Scientist: The target is a head-tail adaptor protein from Rhodobacterales, possibly just one domain of it. Its site spans a helix and neighbouring strands and loops.

The target sequence is: MAKRITAGSLTEAVAFDEPVQATGPGGAVTTVWPERHACRAQFIYARGSEVVEAARLEGRSTFKVRVRQCAAARSITTDWRMRDTRRGTEYAVIEVDAITDRQRVYIVVQSGRASG

The starting minibinder, 94 residues long, is: GRHLVSPRRFRGFRKYVLIMFRFRANRRLRNRPYDARLFQRYKAQLRRRIDAAYRANPGASAEELVQRIAALGRQFTRAFVAEIRRERRRAARQ

The predicted pose of the binder on its target:
Amino acid sequence: MAKRITAGSLTEAVAFDEPVQATGPGGAVTTVWPERHACRAQFIYARGSEVVEAARLEGRSTFKVRVRQCAAARSITTDWRMRDTRRGTEYAVIEVDAITDRQRVYIVVQSGRASG
Amino acid sequence: GRHLVSPRRFRGFRKYVLIMFRFRANRRLRNRPYDARLFQRYKAQLRRRIDAAYRANPGASAEELVQRIAALGRQFTRAFVAEIRRERRRAARQ
């Protein structure tokens, strides 16, 4: 059976930001969030891990984001955040799998908003 | 061991809470830069409080434990954001 992923299934627009320390006036260290990668994505159901379990036990929406493999996507870590650029929403990156699928990177994200 | 929730599961739950501390602080501060040293100090204190909560509650279920430590995470987020906002107000008066 062919996989259900096609070029047309990447219908969402997302961006990933890396936190970077910067030295500001007076030598103070601050965090800035440059955008490192913007791409098309598919949102799918996330299988449980201890981190996903915790998100769900806290009552937060959690889903998996599937994107194409590339060097920028492989660099995503759980320190980063994702933005849904069409809807203007932000998500925490809580897991990343850049290894299992040679054609895709899978990122589990969690909204910061209470579901109820 | 003696804990209903194993150390491995606890480490995953703690990891989640620490990730969400950064995310929530950043969102509440509208992604504007903030003092990284102060952030790391708050994060370290939060980690210690989470670890203490785990050690103090060996019979806690996964739901009880997550609710306790997620509440700590939200408390520390509020405290950190309030401190940053006070710093910004002081700087604006100059």

How do they meet?

Colleague: All structures and binding effects here come from computational prediction, not laboratory measurement. The binder's first helix lies across the target's acidic helix, around E50 to E58, and its strand surface, around A92. The following loop meets a target strand, while the binder's third helix rests against target A54, L57 and E58.

Scientist: Each round alters the current lead, initially that starting binder. Does the K15G and Y16T variant bind more tightly?

Colleague: No, predicted binding is far weaker. Both first-helix residues touched target V51, and Y16 also covered target A54 and A55 and hydrogen-bonded to E58 and Q110. The variant cannot be placed reliably. Losing the ring may hurt, as may glycine's tendency to loosen helices.

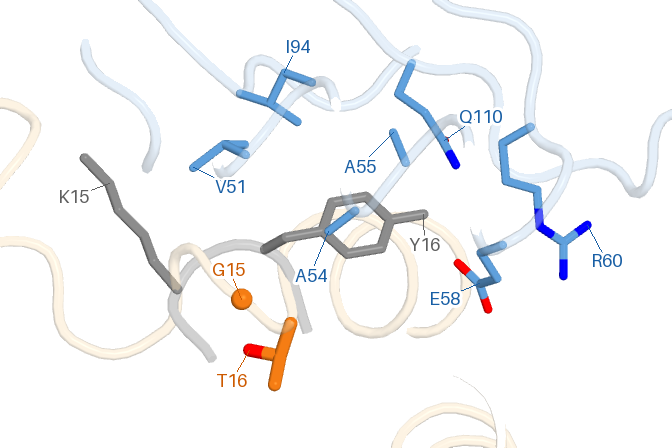
K15G and Y16T on the earlier pose, with old side chains gray, new ones orange and target residues, including V51, E58 and Q110, blue. Dashes in these pictures mark polar contacts in a single prediction; the text goes by what most predictions agree on, which may be fewer bonds.

Scientist: Does E63R improve binding, or is it a liability?

Colleague: It improves predicted binding and joins the current lead. This third-helix glutamate only grazed target L57, whereas arginine rests against it. Its longer chain and positive charge may suit that acidic helix. Binder R27 also gains a hydrogen bond to the target's S111 backbone.

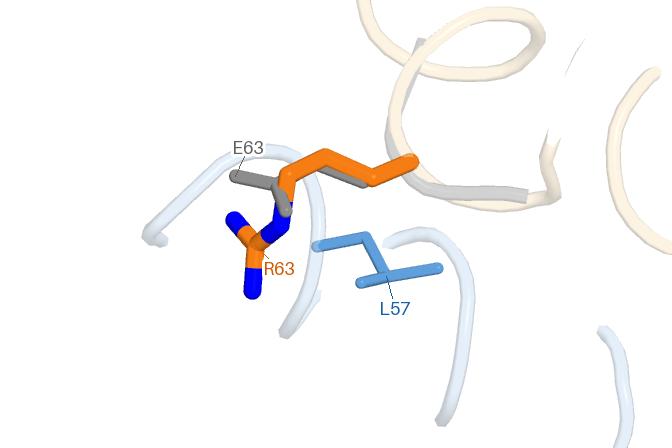
E63R beside target L57.

Scientist: How would you characterise A62M?

Colleague: Strongly unfavourable in the prediction. The third-helix alanine sat just within reach of target E53 and L57, and with methionine no dependable arrangement emerges. There may be too little room for a large side chain.

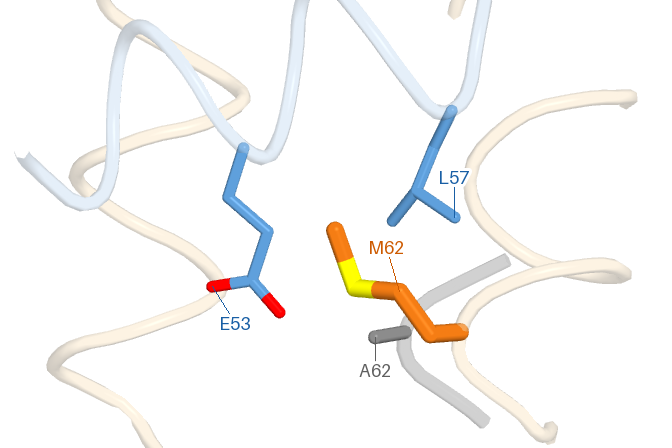
A62M with target E53 and L57.

Scientist: Is the R9H and F23D variant worse than the current lead?

Colleague: Yes, it is predicted to be far worse. On the first helix, R9 formed a salt bridge with target E53, and F23 lay against target E90, Y91 and A92. The new placement is uncertain, but histidine probably weakens the charge pairing, while aspartate would bring negative charge toward target E90.

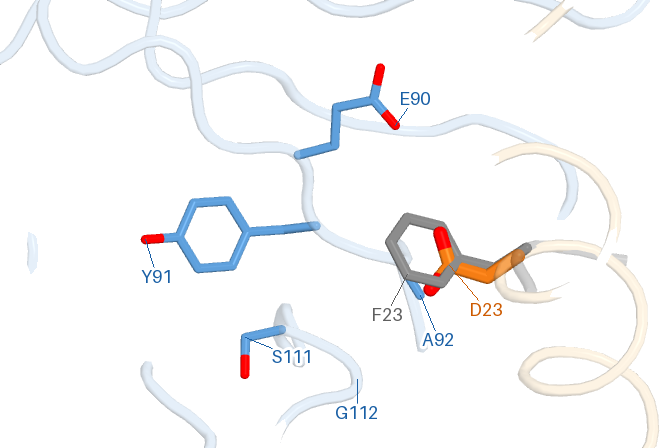
F23D on the earlier pose, with target E90, Y91 and A92.

Scientist: Does N26H give tighter binding?

Colleague: Yes, modelled binding is tighter, and it is kept. The first-helix asparagine both touched and hydrogen-bonded to target W33. Histidine retains only the packing, so its flat ring may fit tryptophan better. Binder R22 also picks up contact with target D79.

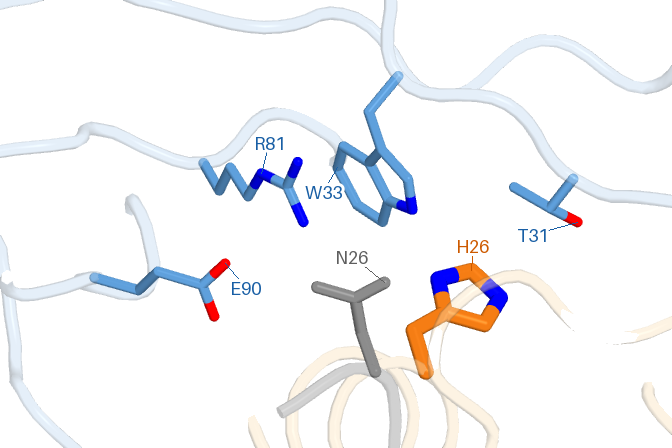
N26H with target T31, W33, R81 and E90.

Scientist: Do F13Y and R32E together help, or are they a liability?

Colleague: They improve predicted binding, and both enter the current lead. In the first helix, tyrosine preserves phenylalanine's contacts with target E50, E53 and A54 and adds a hydrogen bond to E53. Loop residue 32, previously without a stable partner, now brushes target V29. The hydrogen bond is a plausible reason, but neither replacement is tested alone.

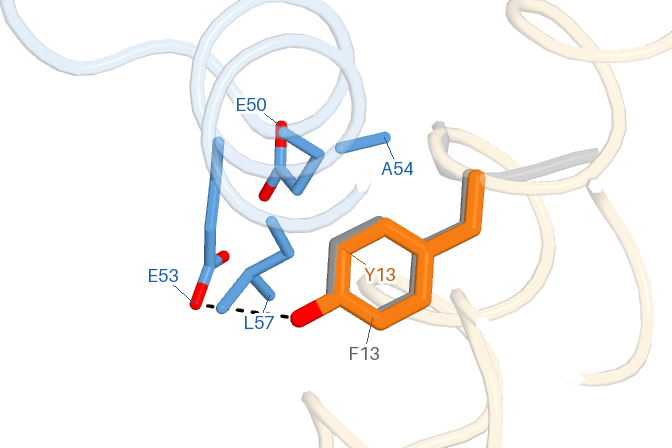
F13Y with target E50, E53, A54 and L57.

Scientist: What is the effect of F23V?

Colleague: Predicted binding suffers greatly. Phenylalanine covered target Y91 and A92, but valine makes no lasting contact. The binder shifts, and its I19 and M20 lose target T78 and A92, respectively. A short hydrophobic side chain apparently cannot stand in for the ring.

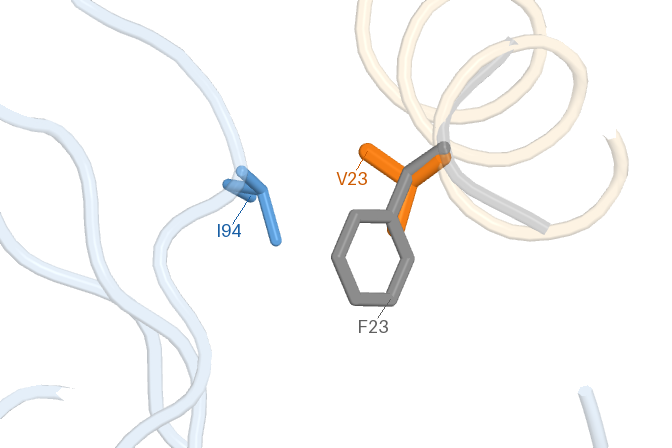
F23V with target I94, the old binder overlaid on the new pose.

Scientist: Is the I19V and R24F variant a poorer binder?

Colleague: Yes, far poorer as modelled. In the first helix, valine keeps target I94 but no longer reaches T78. Phenylalanine meets target R60 and G112, removing a like-charge pairing with R60 but sacrificing the salt bridge to E58. Binder Y16 also loses its hold on target I94 and Q110. Either replacement could be responsible.

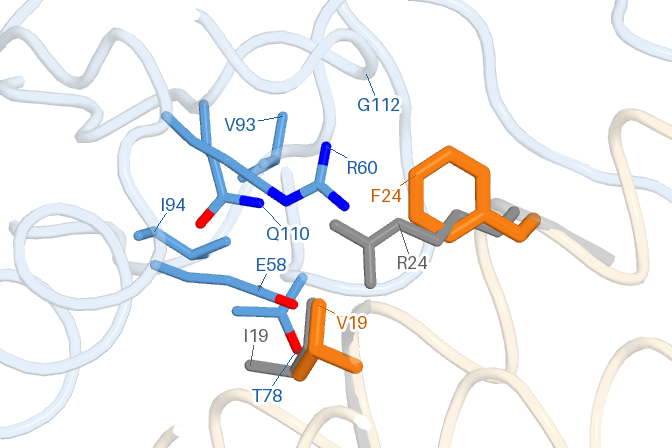
I19V and R24F with target E58, R60, T78, I94 and G112.

Scientist: Does the A52R variant bind more tightly?

Colleague: No, computed binding is essentially unchanged, so it isn't kept. Neither side chain at this second-helix position engages the target. Binder H26 gains contact with target T31, and binder R27 a salt bridge to target E90, without evident benefit.

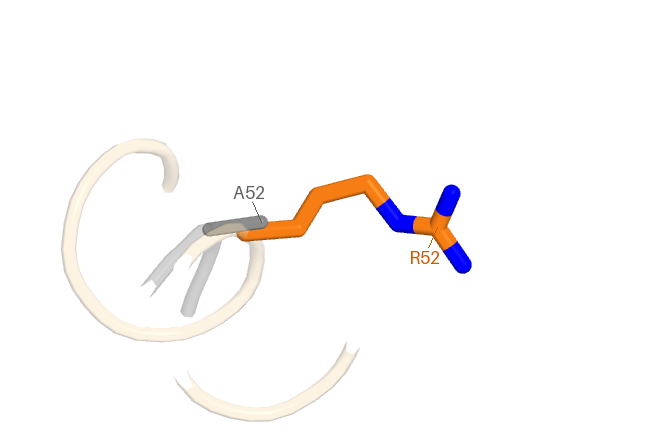
A52R, with no target residue close enough to draw.

Scientist: Is S61T an improvement or a liability?

Colleague: Neither; it is predicted to be neutral, and serine stays. Both are small hydroxyl-bearing residues, and neither maintains a target contact from this loop.

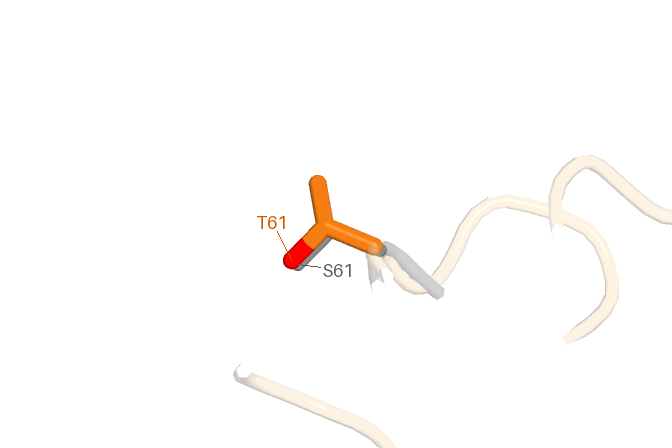
S61T, with no target residue within drawing range.

Scientist: Characterise the effect of Y13N.

Colleague: Very unfavourable for predicted binding. Asparagine still touches target A54, but gives up the packing against E50 and E53 and the hydrogen bond to E53. It probably lacks the reach and broad surface of tyrosine.

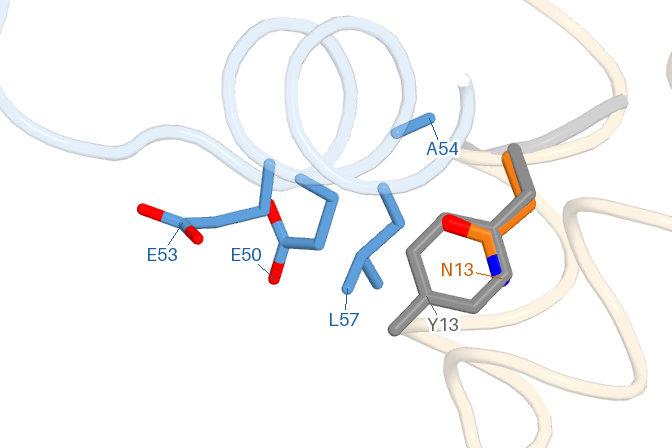
Y13N with target E50, E53, A54 and L57.

Scientist: Is binding worse with R22T and Y34H?

Colleague: Yes, much worse in the prediction. First-helix R22 made a salt bridge with target D79, while loop residue Y34 hydrogen-bonded to target Q21 and, backbone to backbone, to V29. Neither new residue holds a contact, and the binder moves, losing some packing on the target's strands. Both may have steadied this end of the interface.

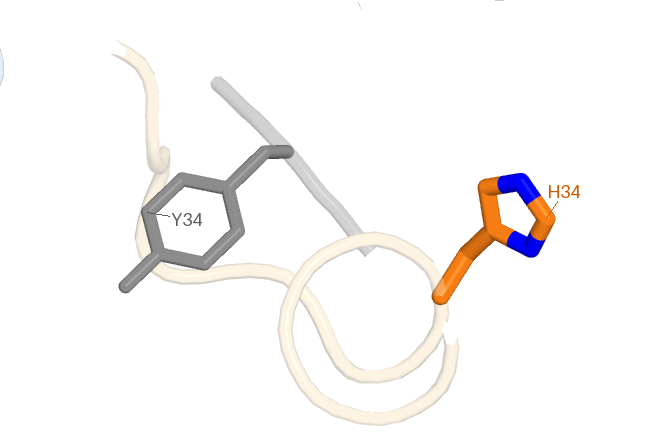
Y34H, the old binder overlaid on the new pose, with no target residue near enough to draw.

Scientist: Does Y13E tighten binding?

Colleague: No, binding is expected to be far weaker. The ring's packing and hydrogen bond disappear, and glutamate only skims target V51, A54 and R60. The binder shifts, its R8 losing target E50 and its R9 switching from target E53 to E50. Repulsion from those glutamates plausibly compounds the lost packing.

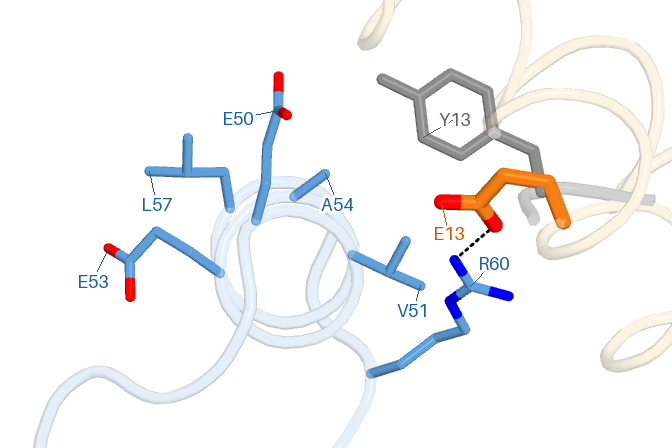
Y13E with target E50, V51, E53, A54 and R60.

Scientist: Do R27E and R63L help or hinder?

Colleague: They hinder predicted binding. First-helix R27 hydrogen-bonded to the target's S111 backbone, despite lying near positive R113. Glutamate loses that bond and meets another like charge, target E90. Leucine preserves the contact with target L57, so the contacts point toward R27E, though losing the charge at 63 could also matter.

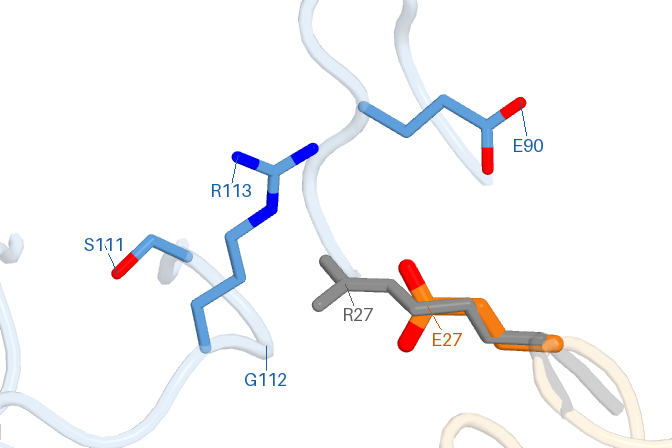
R27E with target E90, S111, G112 and R113.

Scientist: How would you describe R9L with Y34F?

Colleague: Unfavourable: modelled binding suffers. Leucine forfeits the salt bridge to target E53 and scarcely reaches E50. Phenylalanine keeps the backbone bond to target V29 but, lacking a hydroxyl, loses the bond to Q21. Either polar loss could explain it.

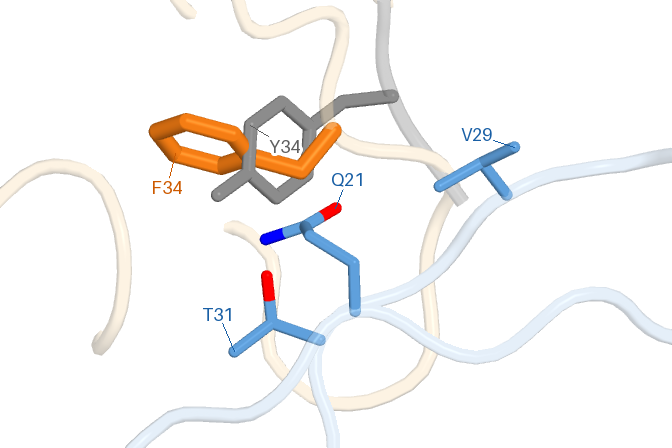
Y34F with target Q21, V29 and T31.

Scientist: Is Y13E with R30Y worse than the current lead?

Colleague: Yes, predicted binding is far worse. Y13 gripped the target's acidic helix, and loop residue R30 paired with target E90, albeit near positive R81. No trustworthy placement reveals the new contacts. Y13E is very damaging alone, so R30Y's share is unknown.

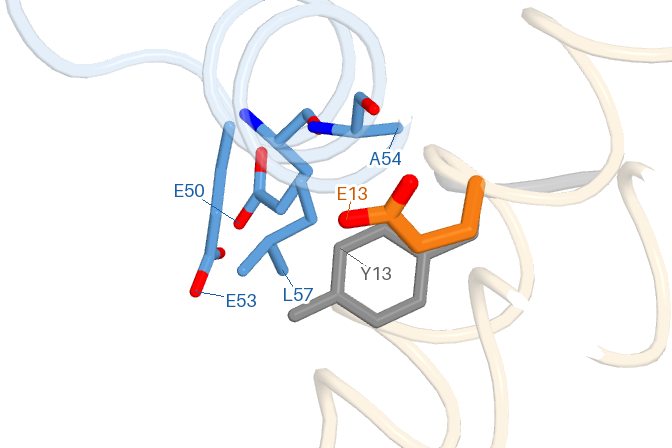
Y13E on the earlier pose, with target E50, E53, A54 and L57.

Scientist: Does the Y13W and A62Y variant bind more tightly?

Colleague: No, computed binding is much weaker. Tryptophan retains target A54 but loses E50 and E53. Tyrosine at 62 also meets target A54, where alanine only grazed E53 and L57, and binder Y16 loses its packing against target A54 and E58. The larger rings may crowd this surface.

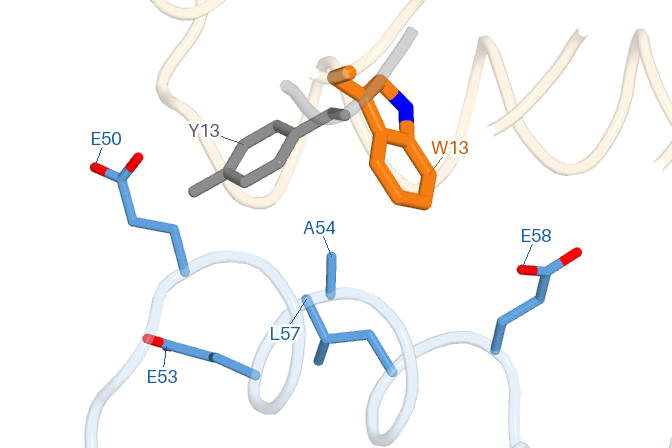
Y13W with target E50, E53, A54, L57 and E58.

Scientist: Which design comes out best overall?

Colleague: The one carrying E63R, N26H, F13Y and R32E. It is predicted to bind far better than the start, with a confidently modelled interface.

Its sequence is: GRHLVSPRRFRGYRKYVLIMFRFRAHRRLRNEPYDARLFQRYKAQLRRRIDAAYRANPGASARELVQRIAALGRQFTRAFVAEIRRERRRAARQ

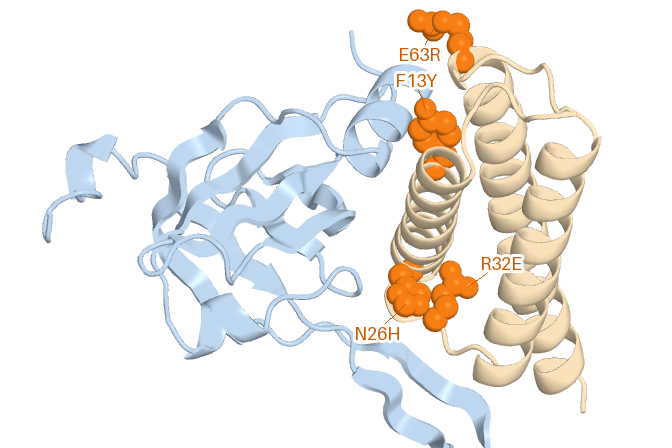
The final complex, with the target pale blue, the binder pale orange and side chains that differ from the start as orange spheres.

Scientist: So what does this target want from a binder?

Colleague: The predictions favour rings along the binder's first helix: Y13 and Y16 packing and hydrogen-bonding against the target's helix, F23 over target Y91 and A92, and H26 against target W33. Hydrophobic I19 and M20 fill in between. On the binder's third helix, they favour small alanine at 62 and arginine over glutamate at 63.

Around that core, binder arginines pair with target acids: R8 with E50, R9 with E53, R22 with D79, R24 and R74 with E58, and R30 with E90. Binder R27 and Y34 add hydrogen bonds. Support is firmest at binder positions 13, 23, 26, 62 and 63, where single replacements isolate the effect; the rest relies on paired replacements or modelled contacts alone.

The predictions argue against shrinking the rings at 13 and 23, adding bulk at 62 or putting negative charge against the target's acidic helix, and show no gain from the replacements outside the interface at 52 and 61.